# A nanobody against reductive dehalogenase subunit A

The starting design is a 123-residue nanobody that sits with its CDR2 and CDR3 loops against reductive dehalogenase subunit A from Alphaproteobacteria.

Target sequence: MGGVKAAKMEHEENLAMASSYLVGIGILESCEAHGTIYGGAAWDLEADFYKQVMNDRNRGANGPVPWAADMKAREFTDLLKEAYESHPGEACFACEKNMAD

Starting nanobody: EVQLLESGGGEVQPGGSLRLSCAASGFTFSERLMSWYRQAPGKQREWVSTINQFGFILYAESVKGRFTISRDNAKNTLYLQMSSLRAEDTAVYYCATSTRKAMFKDEKYYDYWGQGTLVTVKP

Backbone model:
């Protein structure tokens, strides 16, 4: 893989890990039927949120985010913010389409 | 049947403290996020704080540093420790829960509400 493709793939993998983490701690939702992730971009993430997720990250390889153990703090919090903002909406898109049909 | 019952309200002087409780029944308390709201006379109900099932906590800016939300899953009880109370904290305080898993602040996402407990902070 070229350097640009490898860096893009790594970033996309990090966003997926961040999104899964945010679902697992109840910041985002996922649809059981379709796996869609939503519930993001509903409010500005605040200092209390960032403090709590940094506590998780600081537990290192044995903590809830081992994939982020070597990330700098700003890198990790920026990644979580990007993931949170990338999943807007109040409900699963696929469920809403199926109900309308 | 979901039931939420607030208690612990009362009258206090400015700078005083109160601890509110919300007894919950009719659902699996440990799996649900819980919120406190308040409504001052003549005003719209406003969000105060949320604690989710994993212990993540958010506060309204107006109460940060003065209020502490907590939960006791063994007792099915939500708490709000209020300190450094001010006249503008006078309100009926409500606990609420949602069938949603994500932390939303807008009251439209909350399906079940208690009857409220009155907190009065003297001028």
């Amino acid at each position: 893989m070229g350097g640009v493709k490898a860096a893009k793939m790594e970033h996309e993998e990090n966003l997926a890990m961040a999104s899964s983490y945010l679902v697992g701690i109840g910041i985002l939702e996922s649809c059981e039927a379709h796996g869609t992730i939503y519930g993001g971009a509903a409010w500005d993430l605040e200092a209390d949120f960032y403090k709590q997720v940094m506590n998780d990250r600081n537990r290192g390889a044995n903590g809830p985010v081992p994939w982020a153990a070597d990330m700098k703090a700003r890198e990790f919090t920026d990644l979580l913010k990007e993931a949170y903002e990338s999943h807007p909406g109040e409900a699963c898109f696929a469920c809403e389409k199926n109900m309308a049909d | 049947e979901v039931q939420l019952l607030e208690s612990g309200g009362g009258e206090v002087q400015p700078g005083g403290s109160l601890r509110l409780s919300c007894a919950a029944s009719g659902f699996t308390f440990s799996e649900r996020l819980m919120s406190w709201y308040r409504q001052a006379p003549g005003k719209q109900r406003e969000w105060v704080s949320t604690i989710n099932q994993f212990g993540f906590i958010l506060y309204a800016e107006s109460v940060k540093g003065r209020f502490t939300i907590s939960r006791d899953n063994a007792k099915n009880t939500l708490y709000l420790q209020m300190s450094s109370l001010r006249a503008e904290d006078t309100a009926v305080y409500y606990c609420a829960t949602s069938t949603r898993k994500a932390m939303f602040k807008d009251e439209k996402y909350y399906d079940y509400w208690g009857q409220g407990t009155l907190v009065t902070v003297k001028p």

All structures, and the effect of every substitution, are inferred from computation rather than measured. Residues are numbered sequentially along each chain, not by an antibody scheme.

In CDR2, F54 and F56 rest against target I25, with F56 also reaching target F49, Q52 and V53, while L58 lies on target W43. In CDR3, K101, A102 and M103 run along the target segment from G26 to E29 and hydrogen-bond to it through their backbone. Around them, binder R100, K101, K105 and K108 pair with target glutamates. Each mutant is compared with its parent, the best design up to that point.

## F54->Y

Adding a hydroxyl to this CDR2 ring with F54->Y leaves predicted binding about the same. The phenylalanine lies across target G24, I25 and G26, where a helix gives way to a loop. Tyrosine keeps the contacts with G24 and I25 but gains no hydrogen bond, so its hydroxyl appears to add little. The starting design remains the parent.

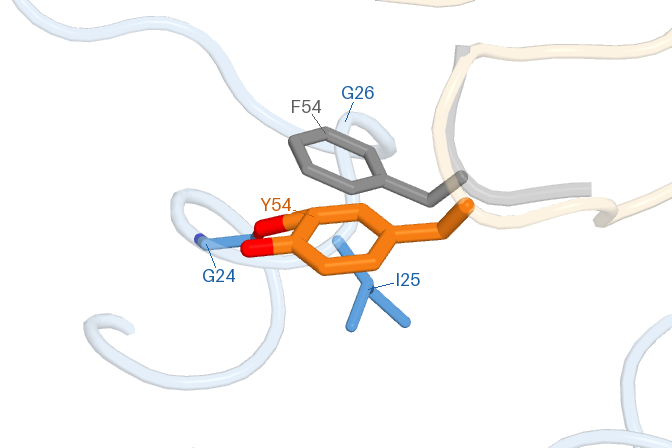
F54->Y, with the old side chain in gray, the new one in orange and target G24, I25 and G26 in blue. Only one of the repeated predictions is pictured each time, with dashes for its possible hydrogen bonds; the text follows the consensus of the predictions, so the two can differ.

## F56->Y/I57->L

The CDR2 pair F56->Y/I57->L is neither favored nor disfavored by the calculation. Y56 forms hydrogen bonds to target Y21 and D56 but gives up packing against target F49 and V53, so polar gains may offset nonpolar losses. Binder position 57 bonds to target Q52 through its backbone, which leucine does as well as isoleucine. Neither substitution is kept.

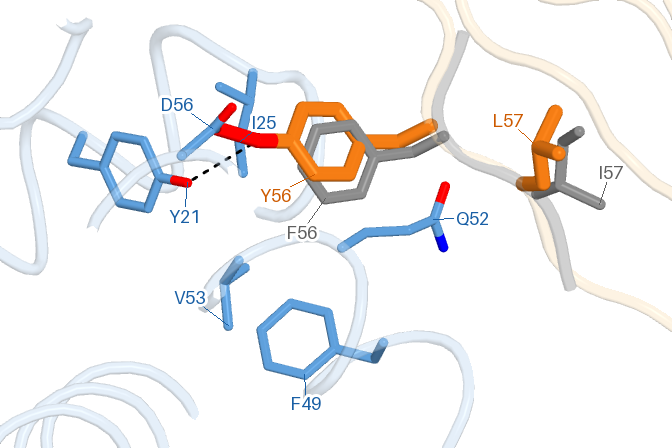
F56->Y/I57->L beside target Y21, I25, F49, Q52, V53 and D56.

## R100->N

Predicted binding is weaker with R100->N in CDR3. Arginine makes a salt bridge with target E29 and a hydrogen bond to the backbone of target E90. The shorter, neutral asparagine only grazes these residues, which probably accounts for the loss. The parent keeps R100.

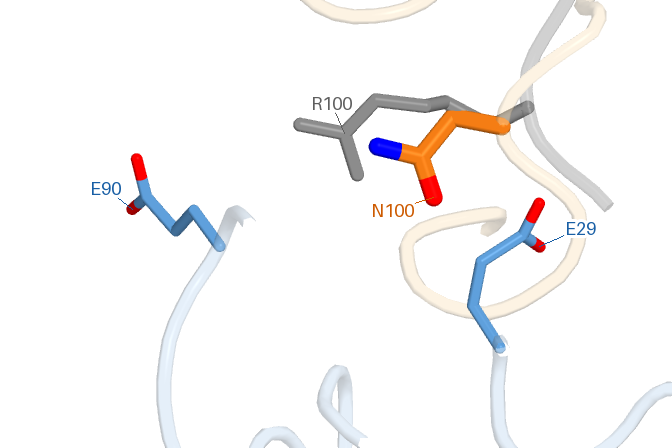
R100->N with target E29 and E90.

## F54->V

The modelled interface improves with F54->V. Valine touches only target I25, whereas the ring also covers target G24 and G26, so the contacts alone do not explain the gain. A compact, branched side chain may fit this helix end more easily than either phenylalanine or tyrosine. This mutant becomes the parent.

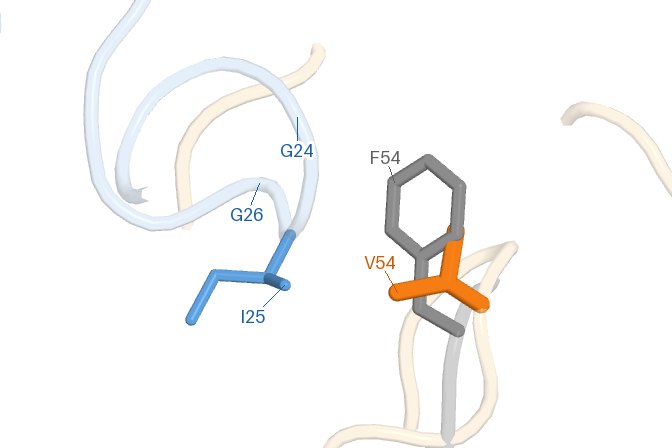
F54->V against target G24, I25 and G26.

## F56->Y/F104->V

Combining F56->Y in CDR2 with F104->V in CDR3 makes no appreciable difference to predicted binding. Y56 again bonds to target Y21 and D56, this time at the expense of contact with target I27 and F49. V104 makes no lasting contact where phenylalanine rests on target G39 and A42. Nearby, binder M103 gains packing against target W43, and binder R100 trades its hydrogen bond to target E90 for packing. The parent is unchanged.

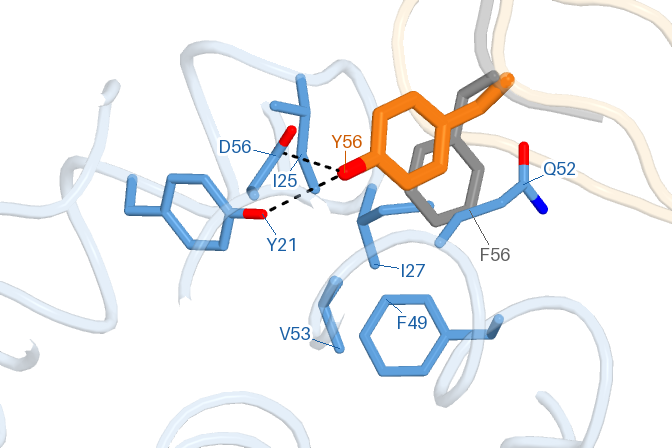
F56->Y from the double mutant, among target Y21, I25, I27, F49, Q52, V53 and D56.

## F56->Y

On its own, F56->Y is a predicted loss. The exchange is the same as before: hydrogen bonds to target Y21 and D56 replace contact with target I27 and F49. A hydroxyl must shed water to enter an interface, and the new bonds may at best repay that cost and the lost packing. The comparison suggests that F104->V compensates in the preceding mutant, although the contacts do not establish how. F56 stays.

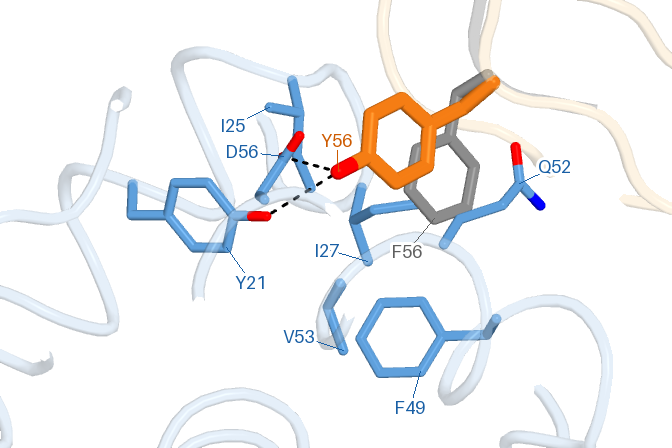
F56->Y alone, with target Y21, I25, I27, F49, Q52, V53 and D56.

## A102->K

The CDR3 substitution A102->K gives a poorer predicted binder. Alanine sits against target L28 and E29, with its backbone bonded to E29. Lysine reaches target I27 and G39 and bonds to the backbone of G39, but the original hydrogen bond disappears, as do those from the backbones of binder K101 and M103 to target E29 and W43. Accommodating the long, charged chain seems to disturb the surrounding loop, and the substitution is dropped.

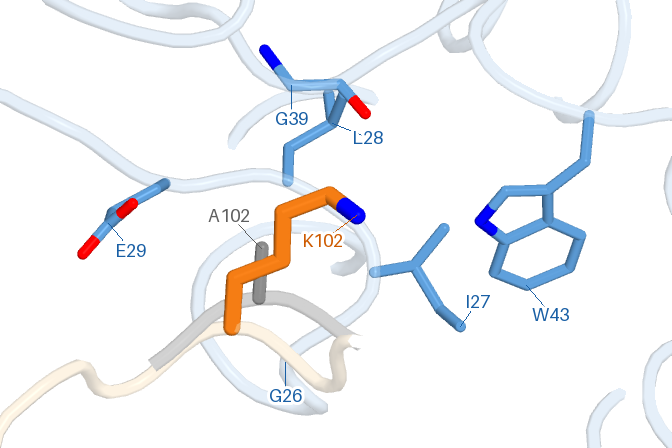
A102->K near target G26, I27, L28, E29, G39 and W43.

## A102->E

The modelled interface deteriorates sharply with A102->E. Glutamate retains contact with target L28 and E29 and reaches target G39, but it brings a negative charge close to E29. The salt bridges from binder R100 to target E29 and from binder K64 to target E46 are also lost. Repulsion on an already acidic surface is the likely cause, and the parent stands.

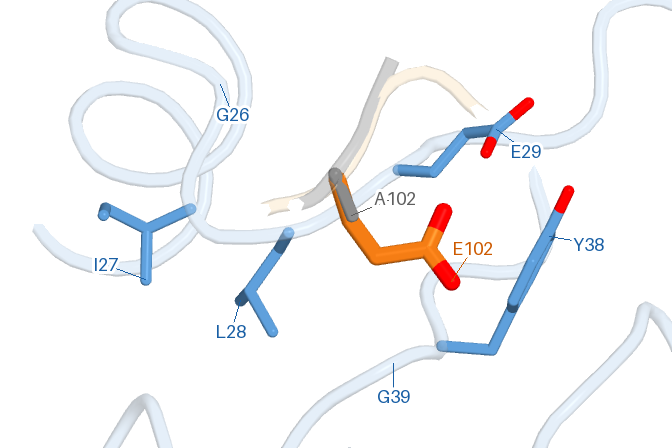
A102->E near target G26, I27, L28, E29, Y38 and G39.

## L58->H

The calculation disfavors L58->H in CDR2. Histidine keeps leucine's contact with target W43 and adds target D48 and F49, but binder F56 loses its hold on target I27 and F49. The polar ring may gain its contacts at the expense of its neighbor's nonpolar packing. It is not carried forward.

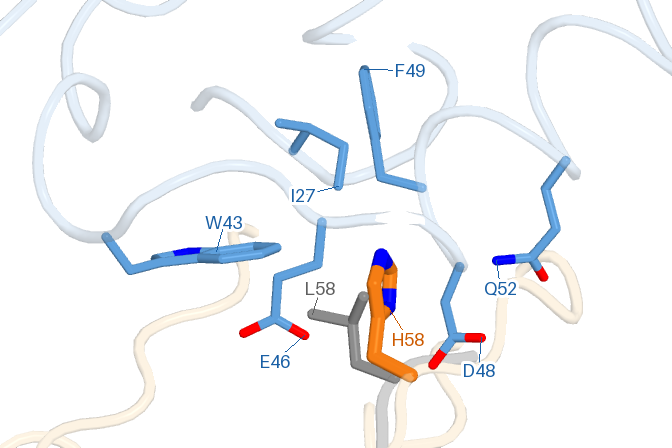
L58->H among target I27, W43, E46, D48, F49 and Q52.

## L58->W/K101->T

Together, L58->W in CDR2 and K101->T in CDR3 make predicted binding stronger. Tryptophan lies against target I27 and D48, where leucine meets target W43. Threonine only brushes target G26 and E29, without the backbone hydrogen bond that lysine makes to E29. Binder F56 loses contact with target I27 and F49, and binder M103 loses its backbone bond to target G26.

The large indole may make up for the lost F56 packing by covering target I27 itself, which histidine does not do. Neither substitution is tested alone, however, so the credit belongs to the pair. Both pass into the new parent.

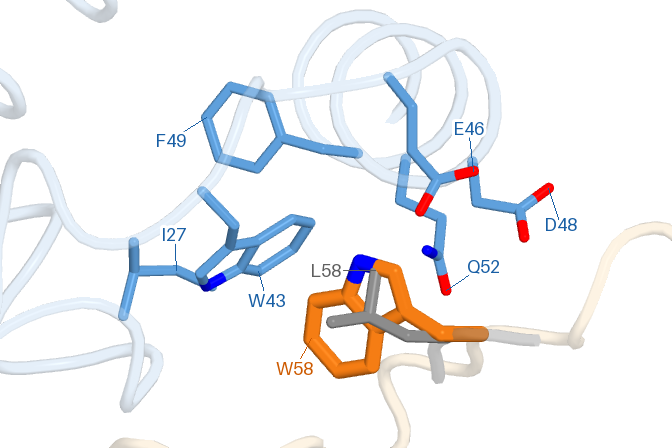
L58->W among target I27, W43, E46, D48, F49 and Q52.

## A102->Y

A102->Y brings a predicted gain. Tyrosine keeps alanine's packing on target L28 and E29, extends to target Y38, G39, A42 and E90, and hydrogen-bonds to the backbone of E90. Elsewhere, binder W58 bonds to target E46, binder T101 bonds to target E29, and binder M103 recovers its backbone pairing with target G26.

Some contacts lapse, including the salt bridge from binder K105 to target E46. On balance, the neutral ring appears to fill space that alanine leaves empty, without the charge of lysine or glutamate. Y102 joins V54, W58 and T101 in the parent.

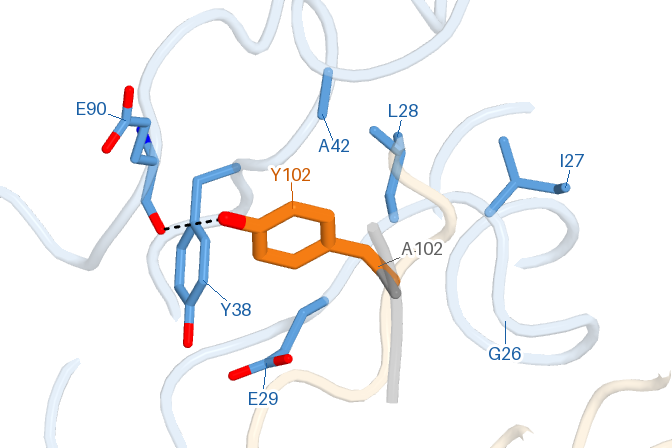
A102->Y with target G26, I27, L28, E29, Y38, A42 and E90.

## Y109->V

With Y109->V in CDR3, predicted binding weakens. Tyrosine both leans on target E90 and hydrogen-bonds to it, whereas valine lacks the reach and the hydroxyl and finds no stable partner. Binder W58 also loses its contacts with target W43 and E46, suggesting that the effect spreads beyond this edge of the interface. Y109 is retained.

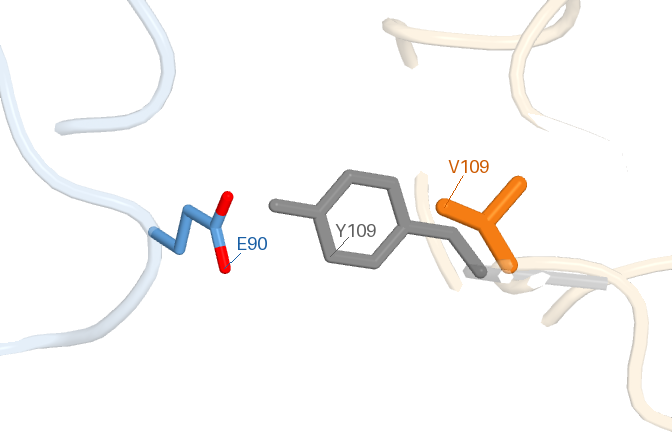
Y109->V beside target E90.

## F56->R

F56->R is strongly disfavored by the calculation. In the parent, the ring rests on target I25 and Q52. The mutant cannot be placed reliably on the target, so its contacts are unknown. A charged group is plausibly costly to bury beside target I25, and the parent keeps phenylalanine.

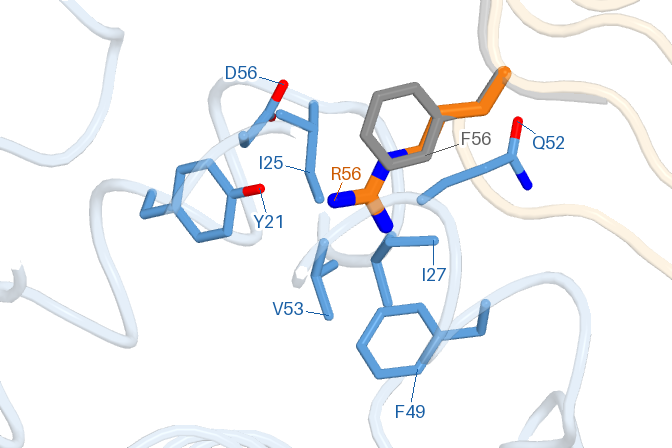
F56->R, with the mutant laid onto the parent's pose, near target Y21, I25, I27, F49, Q52, V53 and D56.

## Y102->L/K105->Q

The CDR3 double mutant Y102->L/K105->Q is a much poorer predicted binder. Leucine loses the whole tyrosine network and instead meets target I27 and Y84, which suggests a shifted pose. In the parent, K105 lies along target W43, pairs its charge with target D44 and shares a backbone hydrogen bond with target A42; glutamine merely skims target E46. Binder M103 also comes away from target G26 and I27. Either substitution could be responsible, and both are discarded.

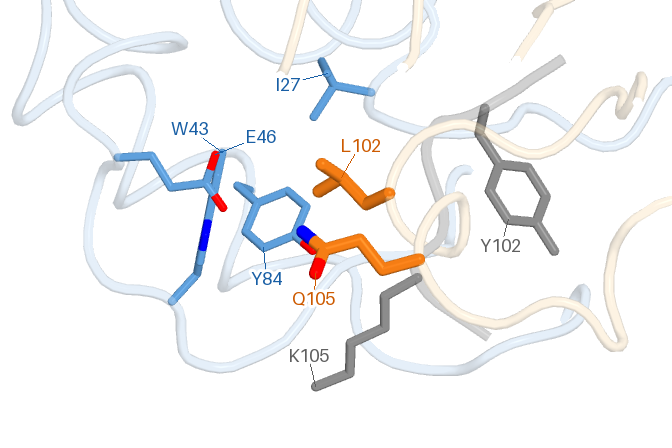
Y102->L/K105->Q, with the parent laid onto the mutant's pose, beside target I27, W43, E46 and Y84.

## F104->W

Enlarging a CDR3 ring with F104->W produces a predicted loss. Phenylalanine has only marginal contact with target A42 and W43 in this parent. Tryptophan settles against W43, but binder W58 loses that same residue, while binder Y102 and M103 lose target A42 and I27, respectively. The added bulk seems to compete with its neighbors for the same surface, and F104 stays.

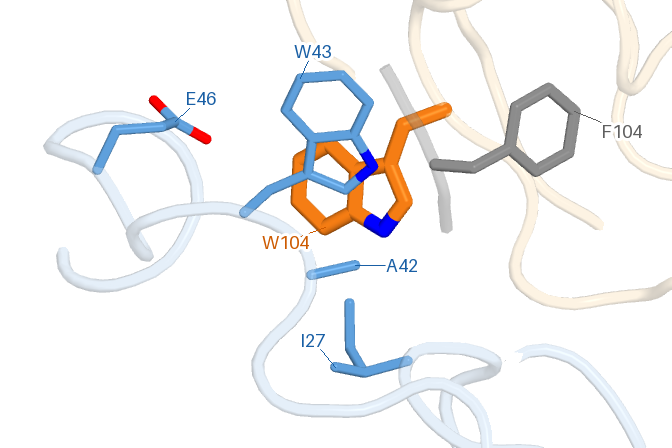
F104->W with target I27, A42, W43 and E46.

## I57->A/Y102->R

Predicted binding is far weaker with I57->A/Y102->R. In CDR2, alanine preserves the backbone hydrogen bond to target Q52. In CDR3, arginine lies along target G26 to E29 and forms a salt bridge with E29, but abandons tyrosine's contacts with target Y38, A42 and E90. Binder W58 and T101 lose hydrogen bonds as well.

Complementary charge is thus not enough to rescue this mutant. Loss of the ring is a plausible cause, although trimming I57 could also unsettle CDR2. The parent is kept.

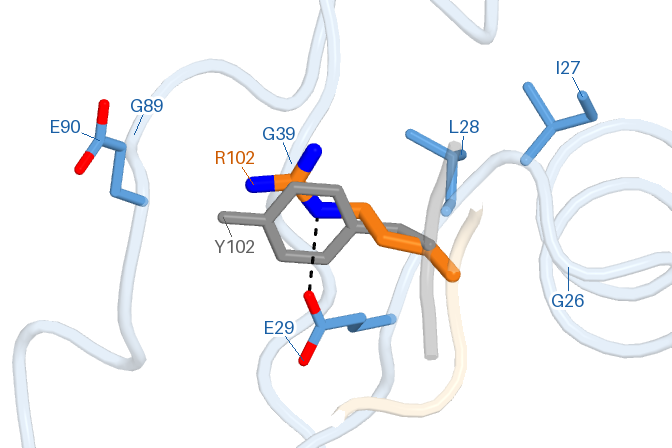
Y102->R among target G26, I27, L28, E29, G39, G89 and E90.

## Y59->L/F104->V

Pairing Y59->L in CDR2 with F104->V in CDR3 causes a large predicted loss. The direct contacts explain little: L59 keeps the backbone hydrogen bond to target D48, and V104 gives up only glancing contact with target A42 and W43. However, binder W58 loses target W43 and E46, and binder Y102 loses target A42.

Because F104->V is tolerated alongside F56->Y, one possibility is that Y59 helps to position W58. That comparison involves a different parent, so the cause remains open. Neither substitution is adopted.

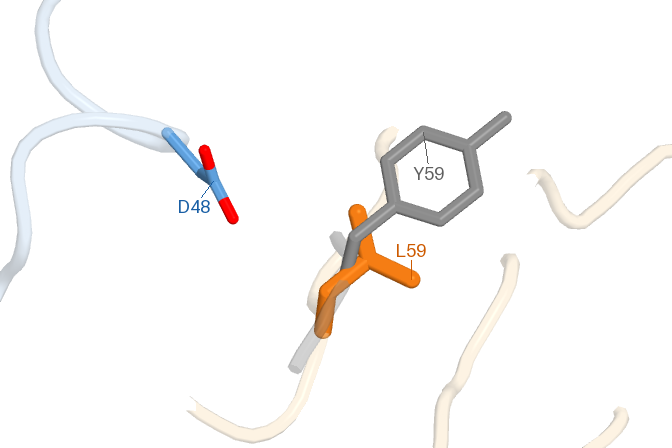
Y59->L beside target D48.

## The final design: F54->V/L58->W/K101->T/A102->Y

The best design of the series carries F54->V/L58->W/K101->T/A102->Y. It is a far better predicted binder than the starting nanobody, and its interface is modelled with confidence.

Final sequence: EVQLLESGGGEVQPGGSLRLSCAASGFTFSERLMSWYRQAPGKQREWVSTINQVGFIWYAESVKGRFTISRDNAKNTLYLQMSSLRAEDTAVYYCATSTRTYMFKDEKYYDYWGQGTLVTVKP

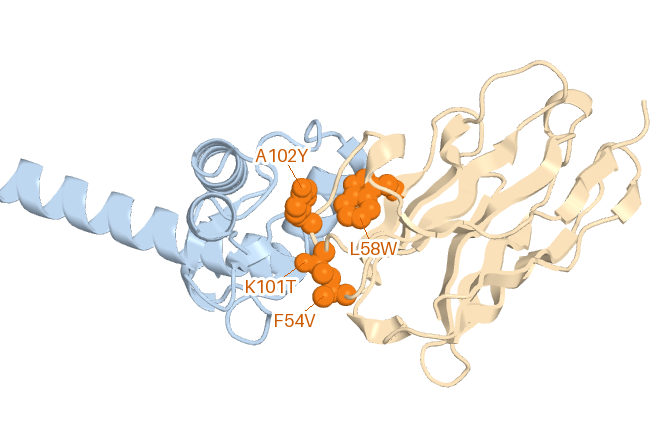
The final complex, with the target in pale blue, the binder in pale orange and the side chains that differ from the start as orange spheres.

## What this target wants from a binder

In CDR2, the predictions favor nonpolar side chains sized to their sites: a compact valine at 54 and a phenylalanine at 56, both against target I25. Tryptophan at 58, favored together with threonine at 101 in CDR3, spans target I27, W43 and D48 and bonds to target E46. Binder positions 57 and 59 engage through their backbones, but that does not show their side chains to be dispensable.

In CDR3, the predictions favor tyrosine at 102, reaching from target L28 and E29 to Y38, A42 and E90, and tyrosine at 109, also against target E90. Binder M103 and K105 combine backbone hydrogen bonds with packing on target W43, and K105 adds a salt bridge to target D44. Arginine is preferred to asparagine at 100 in the starting design, although it is not a main contact in the final one.

The calculation disfavors arginine at 56, histidine at 58, valine at 109, tryptophan at 104 and every mutant with a charge at 102, and tyrosine at 56 never yields a gain. Although the target surface is acidic, an extra positive charge or hydrogen bond is no assurance of stronger predicted binding. The favored arrangement has well-fitted neutral side chains at the center, intact backbone hydrogen bonds and charge pairs around them.